# Binding a Bacteroidaceae domain with a nanobody, one mutation at a time

The target is a DUF6705 domain-containing protein from Bacteroidaceae, and the sequence here may be one domain of it. The binder is a nanobody, numbered sequentially along its chain.

Target: MKRIEFVLCLFFISTVSFAQKEIAPTKNLDAYIGTWMYQSNDTIFKIVLKKGYAEDQHMIINGLMGGYFLSVKGIIVENYFSIRDTIWHLDKKKGTQDFSIWASNNATSLDYIDPNRVGVLFYDQRKKHFGGKGILGGKILLLSSDKIRWHLDEKLGLALEEPDEYTELIGFSVPSDVIMTKEKEQ

Starting nanobody: QVKLQESGGGLVQPGESLTLSCAVSVRFDIRYAIGWYRQAPGKQREMVASIYFMNIKIYLDSVKGRFTVSRDNTKNTVKLQMNSLKPEDTAIYYCNARLFGRGGSDDYWGQGTQVTVSS

Here is the predicted structure of the unmutated complex.
């Protein structure tokens, strides 16, 4: 009879206290989800917004990840609608994120978040601000269930990044202040 | 670009307090976490306290209840109030700003200020 010592592999259920990450407060993000369109003359501009989050080892920030589409005279000029990864890992040195729009609420007081406004971080694919690091200063205003205002503000974005230095404005490759209508999925 | 200037370090006895201050050249926004790291000789640098946008504050467990991080947006400064100091708190304290980008994060560091708690 072989005595096999049962090595009690006490599973080290180390009481791994999952350090709970802090969750940044947000409000009404679902209302922005979808595809939004602006059309004027021969120009079609669309944005798509999906729910996602940004995180590091301490924080979770719920938000909207998005892309955009631009067509002029029936010719597609830019198409960045494909968003595969909805998690932005903030503490990685190398990222492979493919969103061109990040948006989330801005806290304006200790207890108040405007449910009808999100701030925008925008990655213009043709007019690259700050070497392609994206530009703040934009916003999306929720006007109704089917209307938003898309507003990019280059002067504010430059001031937020370089408050003591002005650089020459390079503009945006997309409409920068337009009312957009929610597209119905057909 | 981002410039960080620390002050307030020194030599103290156990149980005493110090306030560290960091002057910061950028506004607090969604892309920045600003806070304090420390490094003792022969040890890895560790986060002590950090402020994310929306005033969310994160602390190293061993300093909770003793240290308080705060910001003054009008002076664009971040402070670390260190109370009940222990010899184990002896380290170089660095102000850090972390800029979050979709291609990865960038860290900006101050020069460091020495805090010594006599044993």
């Amino acid at each position: 009879m072989k005595r096999i010592e049962f090595v009690l592999c006490l599973f080290f259920i180390s009481t791994v206290s999952f350090a709970q990450k802090e969750i940044a407060p947000t409000k009404n993000l679902d209302a922005y989800i979808g595809t939004w369109m602006y059309q004027s003359n021969d120009t079609i501009f669309k944005i798509v917004l999906k729910k996602g989050y940004a995180e590091d080892q301490h924080m979770i920030i719920n938000g909207l990840m998005g892309g955009y589409f631009l067509s002029v005279k029936g010719i597609i000029v830019e198409n960045y609608f494909s968003i595969r990864d909805t998690i932005w890992h903030l503490d990685k040195k190398k990222g492979t994120q493919d969103f061109s729009i990040w948006a989330s609420n801005n806290a304006t007081s200790l207890d108040y978040i405007d449910p009808n406004r999100v701030g925008v971080l925008f990655y213009d694919q043709r007019k690259k601000h700050f070497g392609g690091k994206g530009i703040l200063g934009g916003k999306i205003l929720l006007l109704s269930s089917d209307k938003i205002r898309w507003h990019l503000d280059e002067k504010l974005g430059l001031a937020l990044e370089e408050p003591d230095e002005y650089t020459e404005l390079i503009g945006f490759s997309v409409p920068s202040d337009v009312i957009m209508t929610k597209e119905k999925e057909q | 670009q981002v410039k960080l200037q620390e002050s307030g370090g020194g030599l103290v006895q156990p149980g005493e307090s110090l306030t560290l201050s960091c002057a910061v050249s950028v506004r607090f926004d969604i892309r920045y976490a600003i806070g304090w790291y420390r490094q003792a000789p022969g040890k890895q640098r560790e986060m002590v306290a950090s402020i994310y946008f929306m005033n969310i504050k994160i602390y190293l467990d061993s300093v909770k209840g003793r240290f308080t991080v705060s910001r003054d947006n009008t002076k664009n400064t971040v402070k670390l109030q260190m109370n009940s100091l222990k010899p184990e708190d002896t380290a170089i304290y660095y102000c850090n700003a972390r800029l979050f980008g979709r291609g990865g994060s960038d860290d900006y560091w101050g020069q460091g200020t020495q805090v010594t708690v006599s044993s």

The site on the target is mostly strands and loops. It mixes greasy residues (I61, L90, L110, L121, L136, L158, L160) with charged ones: acidic D56 and D91, and a lysine-rich stretch at K92, K93 and K94, with K133 nearby. The nanobody meets it with all three CDR loops.

Everything below is computed, not measured: the structures are models, and each comparison reflects how a structure prediction model scores that variant's interface. Each variant is built on the template, the running best design.

## R27→L with R102→Y

In the template, R27 in CDR1 packs against target L160. R102 in CDR3 packs on Q97, F99 and Y123, and its side chain hydrogen-bonds to the backbone of F99. Can leucine and tyrosine take over?

The variant is inferior by the score, so the template stays. The model settles on no reliable placement, leaving no new contacts to read. Tyrosine lacks arginine's positive charge, which may matter, but the two mutations cannot be separated.

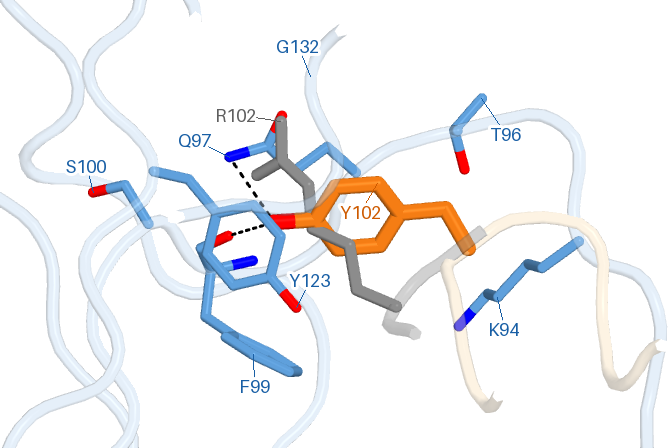
Close-up of R102→Y, with the old side chain in gray, the new one in orange and target residues including Q97, F99 and Y123 in blue. The close-ups each come from a single predicted structure, whose polar contacts are dashed; the text goes by what most predictions agree on, which may be fewer bonds.

## L99→K with R102→P

L99, in CDR3, has no lasting contact with the target in the template, while R102 has the contacts just described. What happens with lysine at 99 and proline at 102?

This variant is also inferior by the score, and the template is unchanged. Again the binder has no trustworthy pose. Proline's side chain can neither carry charge nor hydrogen-bond, a likely handicap at 102, though L99→K may contribute.

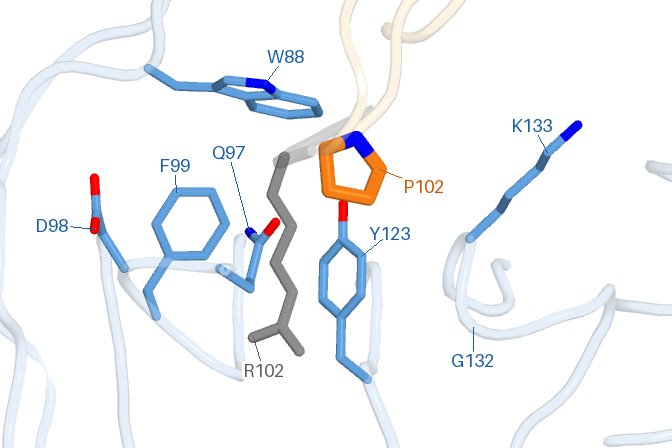
Close-up of R102→P, with target residues including Q97, F99 and Y123.

## D106→E

D106 in CDR3 forms a salt bridge with target K133. Glutamate keeps the negative charge on a side chain one carbon longer. Does the extra length matter?

The variant is superior by the score and becomes the new template. Oddly, E106 shows no lasting contact in this model, so the contacts do not explain the gain. All that can be said is that the acidic character is kept beside a lysine-rich surface.

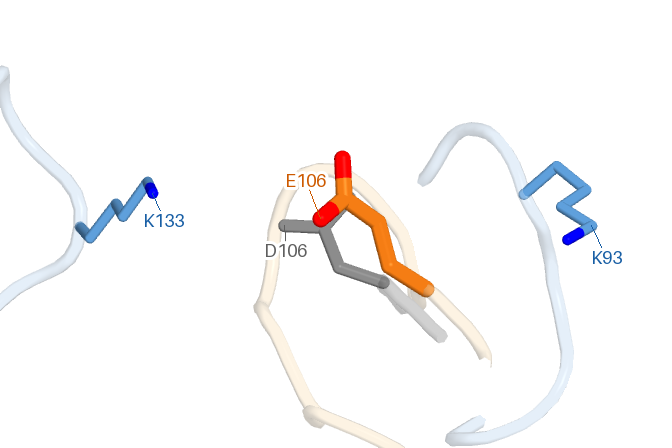
Close-up of D106→E, with target residues K93 and K133.

## Y52→F, F100→Y and S105→Y

Y52 in CDR2 hydrogen-bonds to D56 and packs on D56 and M59. F100 packs on L90. S105 hydrogen-bonds to the backbone of L90 through its side chain and pairs backbone to backbone with K92. What if one hydroxyl goes and two tyrosines arrive?

The result is inferior by the score, and the template stays. F52 keeps its packing but not the hydrogen bond, Y100 still packs on L90, and Y105 lies against D91, K92 and K93 without the hydrogen bonds of S105. Those lost polar contacts may explain the drop, but no single mutation can be blamed.

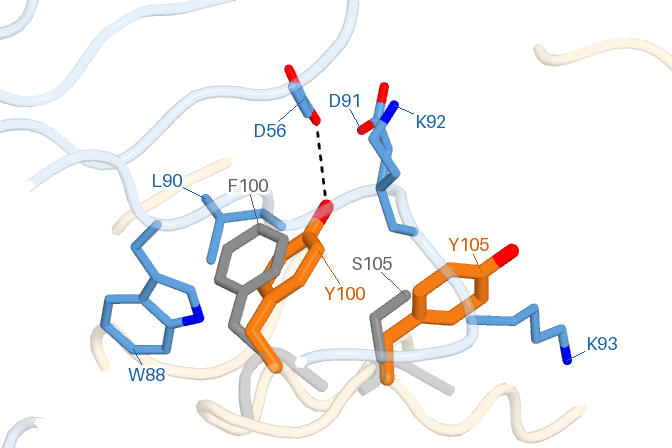
Close-up of S105→Y and F100→Y, with target residues including L90, D91, K92 and K93.

## F100→W with G104→S

F100 packs on L90, and G104 lightly touches the stretch from K92 to G95. Is there room for a larger aromatic and a small polar side chain?

By the score, this variant is far inferior, and the template holds. No dependable pose emerges. Both mutations add bulk to CDR3, so crowding is a reasonable guess, though the model offers no contacts to confirm it.

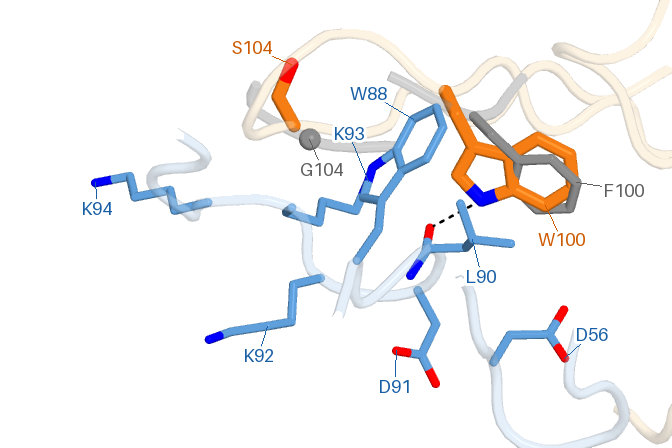
Close-up of F100→W and G104→S, with target residues including L90, K92, K93 and K94.

## F100→Y, G103→R and S105→L

F100 packs on L90, G103 pairs backbone to backbone with G95, and S105 holds its hydrogen bonds to L90 and K92. Can CDR3 absorb three changes at once?

Far inferior by the score, this variant leaves the template as it was, and its placement is unreliable. Leucine's side chain cannot hydrogen-bond as serine's does, which is one possible cause among the three mutations.

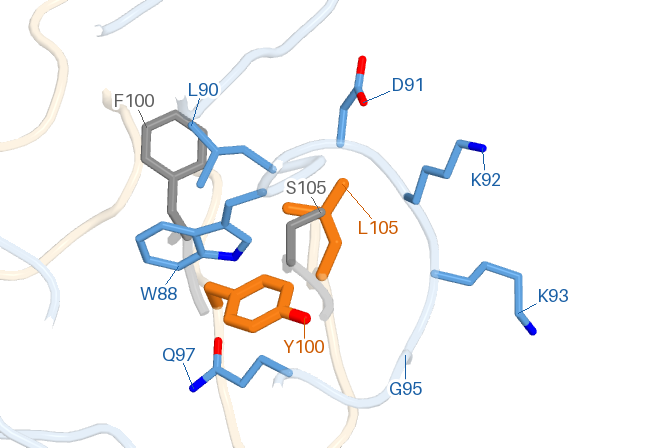
Close-up of S105→L and F100→Y, with target residues including L90, K92 and G95.

## R31→W with G103→D

R31 in CDR1 packs on L121 and L136 and forms a salt bridge with E161. G103 has its backbone pairing with G95. What do a large aromatic and an acid do here?

The variant is superior by the score and is carried forward as the template. The whole binder shifts. W31 merely grazes L160, and D103 packs on G95. Elsewhere, Y32 now packs on L90 and R98 forms salt bridges with D56 and D91, while R27 leaves L160, D29 leaves L136 and R102 leaves Q97. The new pairings of opposite charge at R98 probably help, but the two mutations share any credit.

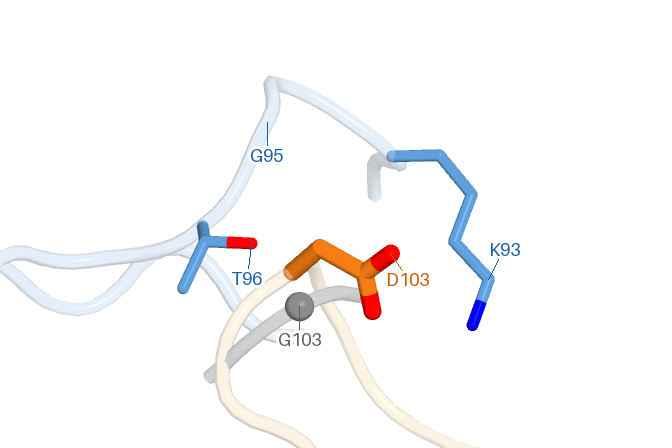
Close-up of G103→D, with target residues K93, G95 and T96.

## N55→S, I56→L and D103→R

In CDR2, N55 packs on L110 and I56 on E22, A24 and M59. In CDR3, D103 packs on G95. Do a smaller polar residue, a reshaped greasy one and a reversed charge suit the site?

Together they are superior by the score, and this becomes the template. S55 still packs on L110 and adds a side-chain hydrogen bond to its backbone. L56 keeps A24 and M59, R103 stays on G95, and M54 loses I113. These modest changes do not clearly explain the gain, nor show which mutation brings it.

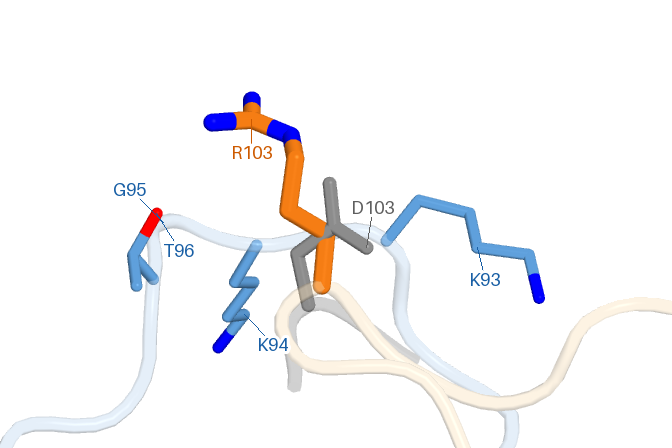
Close-up of D103→R, with target residues K93, K94, G95 and T96.

## M54→F

M54 in CDR2 packs on L110. Would a rigid aromatic ring do more than methionine's flexible chain?

The two are level by the score, so the template is kept. F54 reaches more of the target, packing on A107, T108, S109 and L110, yet the wider contact brings no predicted gain. One nonpolar side chain appears to serve about as well as the other.

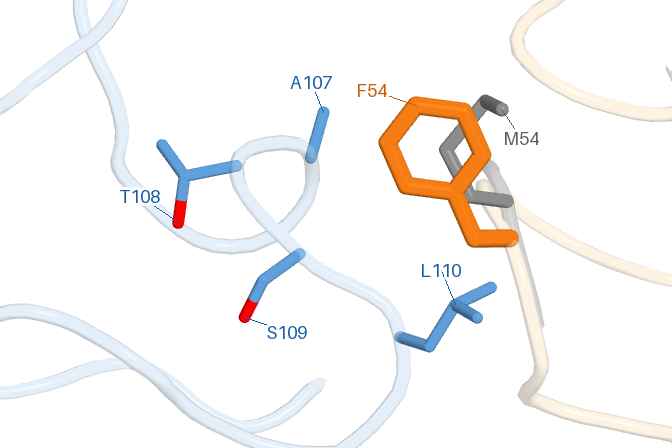
Close-up of M54→F, with target residues A107, T108, S109 and L110.

## R27→F, Y52→N and S105→Y

In the current pose, R27's side chain hydrogen-bonds to the backbone of L156 and G157. Y52 hydrogen-bonds to D56 and packs on M59. S105 packs on L90 and hydrogen-bonds with both L90 and K93. What if all three change?

The variant is far inferior by the score, and the template remains. The model finds no convincing pose. Phenylalanine cannot hydrogen-bond through its side chain and asparagine has no aromatic ring, so useful chemistry is probably lost, but the share of each mutation is unknown.

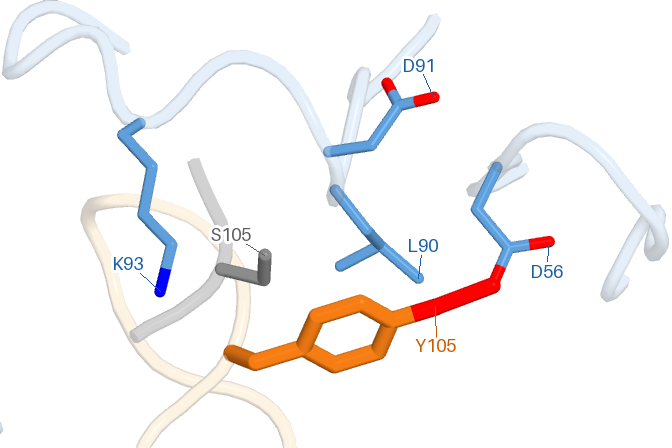
Close-up of S105→Y, with target residues D56, L90, D91 and K93.

## W31→N

W31 makes no lasting contact with the target in the template. Is it therefore free to change?

No: this single mutation is far inferior by the score, and the template stands. The binder shifts, and N31 packs on L121 and L136. I30 moves onto A107 and V120, and M54 onto A107. Lost are Y32's packing on L90, S55's hydrogen bond to L110 and I58's packing on M59. Polar asparagine is likely a poor match for two leucines.

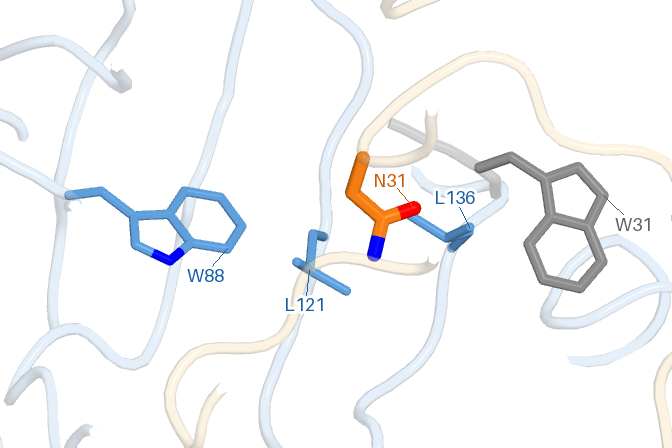
Close-up of W31→N, with the old binder laid onto the new pose and target residues W88, L121 and L136.

## M54→F with R103→D

M54 packs on L110 and R103 on G95. Does phenylalanine at 54 behave differently when position 103 turns acidic?

By the score the variant is level with the template, which is retained. F54 packs on A107 and T108, while D103 keeps G95 and gains a salt bridge with K93. That attraction of opposite charges makes sense, but it yields no predicted advantage overall.

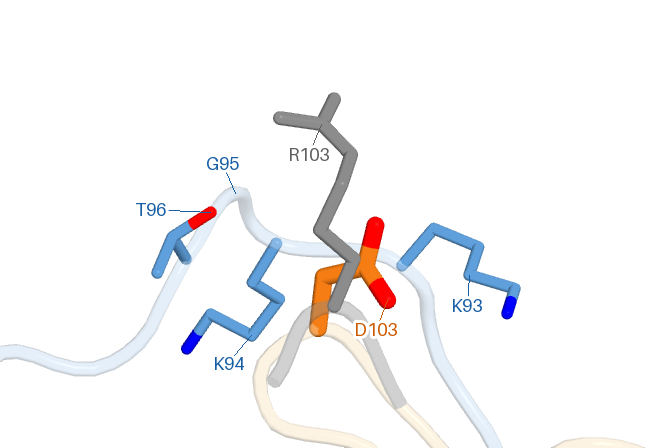
Close-up of R103→D, with target residues K93, K94, G95 and T96.

## Y32→F, L56→A and F100→W

Y32 in CDR1 hydrogen-bonds to D56 and packs on L90. L56 packs on A24 and M59. F100 now sits among I61, W88, L90 and L121. Can the pocket tolerate a lost hydroxyl, a trimmed side chain and a bigger ring?

The trio is far inferior by the score, and the template is unchanged. F32 keeps L90 but not the hydrogen bond to D56. A56 only brushes M59 and L110. W100 packs on W88, L90, W102 and L121 but leaves I61. The hydrogen bonds from S55 to L110 and from G101 to W88 also vanish. Less greasy surface at 56 and a lost polar contact at 32 may both hurt.

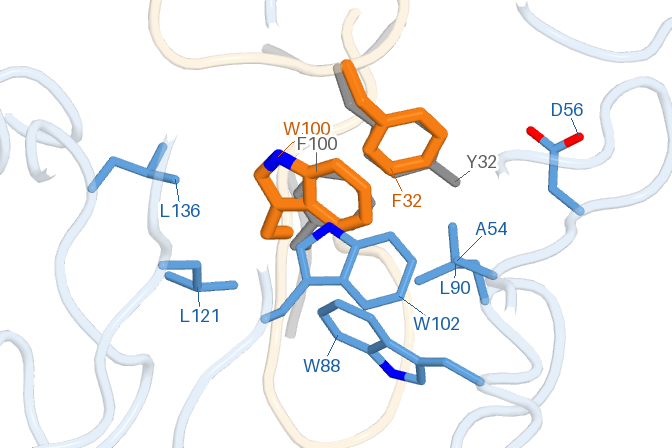
Close-up of F100→W and Y32→F, with target residues including D56, W88, L90 and L121.

## R27→K with W31→N

R27 hydrogen-bonds to the backbone of L156 and G157, and W31 has no lasting contact. Does keeping a positive charge at 27 help asparagine fit at 31?

It does not appear to: the variant is far inferior by the score, and the template stays. K27 only skims A159 and L160, and N31 again packs on L121 and L136 in a shifted pose. I30 moves onto G119 and V120 and F53 onto L90, while Y32 leaves L90, S55 loses its hydrogen bond and I58 leaves M59. W31→N alone is already far inferior, so the effect of lysine remains unclear.

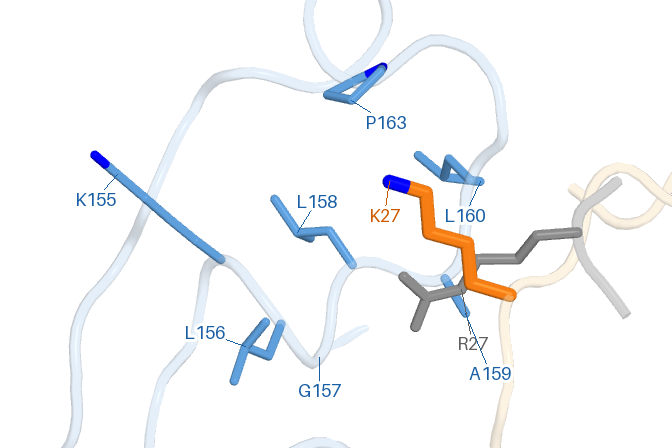
Close-up of R27→K, with target residues including L156, G157, A159 and L160.

## I30→G

I30 in CDR1 packs on L158. How much does that one greasy side chain matter?

A great deal, it seems: the variant is far inferior by the score, and the template is kept. G30 hardly meets L136. S55's hydrogen bond to L110, R98's salt bridge with D91 and F100's packing on I61 disappear too. Glycine has no side chain to cover a leucine, the likeliest root of the loss.

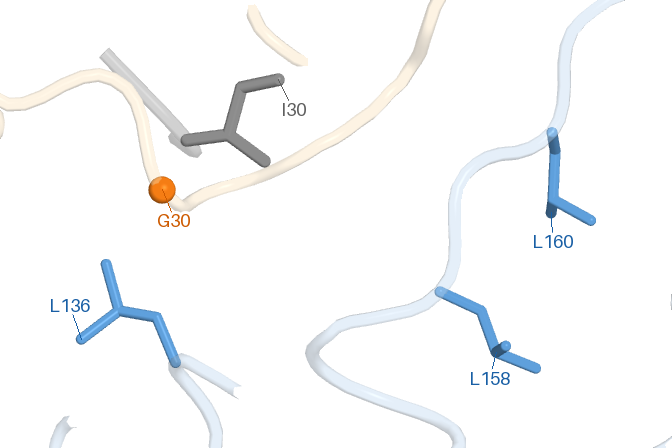
Close-up of I30→G, with target residues L136, L158 and L160.

## R103→D

R103 packs on G95, close to several target lysines. On its own, does swapping its charge change anything?

The variant is level by the score, and the template remains. D103 makes only light contact from K92 to T96. M54 gains S109, and S55 loses its hydrogen bond to L110. Position 103 is probably exposed enough for either charge to be accepted.

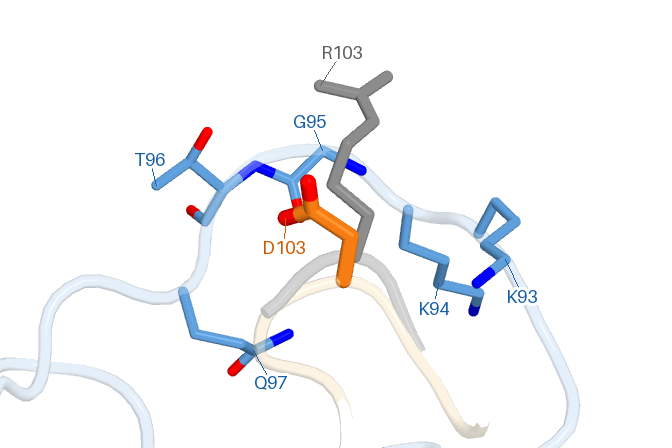
Close-up of R103→D, with target residues including K93, K94, G95 and T96.

## I30→G with W31→N

I30 packs on L158, and W31 touches nothing steadily. What happens when both neighbors change together?

The pair is inferior by the score, though by less than either mutation alone, and the template stays. G30 grazes L136 and N31 packs on it. R102 gains Q97 and F99, and R103 pairs with G95 through the backbone. Y32 loses L90, S55 its hydrogen bond and R98 its salt bridge with D56. The new CDR3 contacts may offset part of the damage in CDR1.

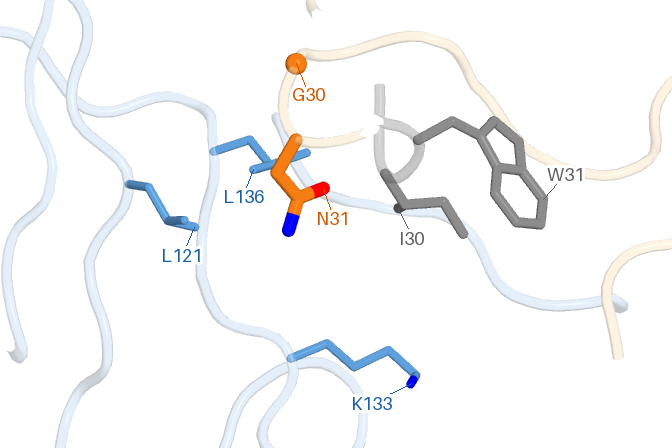
Close-up of W31→N and I30→G, with the old binder laid onto the new pose and target residues L121, K133 and L136.

## D29→V, F53→L and D107→Y

D29 lightly touches L136, F53 packs on I61, N106 and A107, and D107 sits near K93. Can these positions trade two acids and an aromatic ring for other shapes?

The variant is far inferior by the score, so the template holds. V29 packs on L158, L53 keeps I61 and N106 but drops A107, and Y107 packs on D91. R102 gains F99, but S55's hydrogen bond, R98's salt bridge with D91 and F100's packing on I61 are lost. Removing a negative charge near K93 may hurt, but the three mutations cannot be told apart.

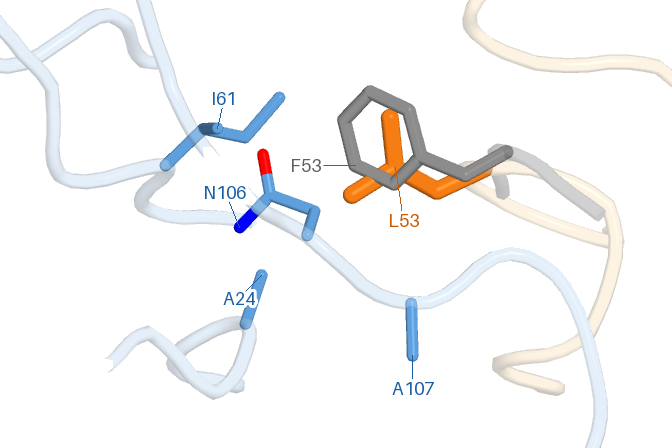
Close-up of F53→L, with target residues A24, I61, N106 and A107.

## The final design

The best design is the template that came through these last comparisons. It differs from the start by R31→W, N55→S, I56→L, G103→R and D106→E, and is far superior to it by the score.

Final nanobody: QVKLQESGGGLVQPGESLTLSCAVSVRFDIWYAIGWYRQAPGKQREMVASIYFMSLKIYLDSVKGRFTVSRDNTKNTVKLQMNSLKPEDTAIYYCNARLFGRRGSEDYWGQGTQVTVSS

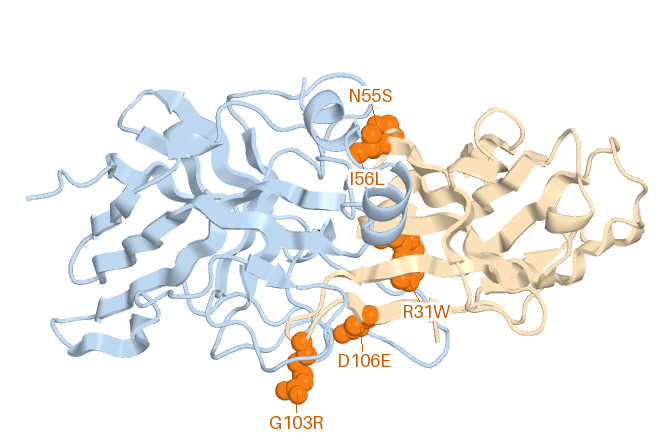
The whole final complex, with the target in pale blue, the binder in pale orange and the side chains that differ from the start as orange spheres.

## What this target wants from a binder

The predictions favor greasy side chains over the target's nonpolar patches. I30 on L158 has the clearest support, since glycine there is far inferior on its own. F53, L56, I58 and F100 cover I61, A24, M59, W88, L90 and L121. Position 54 needs something nonpolar, and methionine and phenylalanine score alike.

Polar partners suit the acidic and backbone features. R98 pairs with D56 and D91, and Y32 and Y52 hydrogen-bond to D56. R27 and R102 reach backbone groups, and no replacement tried at either helps, though each was tested only in company. S105 looks best left small and able to hydrogen-bond: variants with tyrosine or leucine there all fall short, again alongside other mutations.

Near the lysines, an acid at 106 is favored, with glutamate ahead of aspartate in a direct comparison. In the final model E106 does form a salt bridge with K133. Position 103 is forgiving, as arginine and aspartate score level.

The main things to avoid are asparagine at 31, even though W31 makes no steady contact, and loss of the side chain at 30. Bulkier residues within CDR3 at 100, 104 or 105 also look risky, though their separate effects remain untested. A residue with no visible contact can still matter, and a new contact does not guarantee a better predicted interface.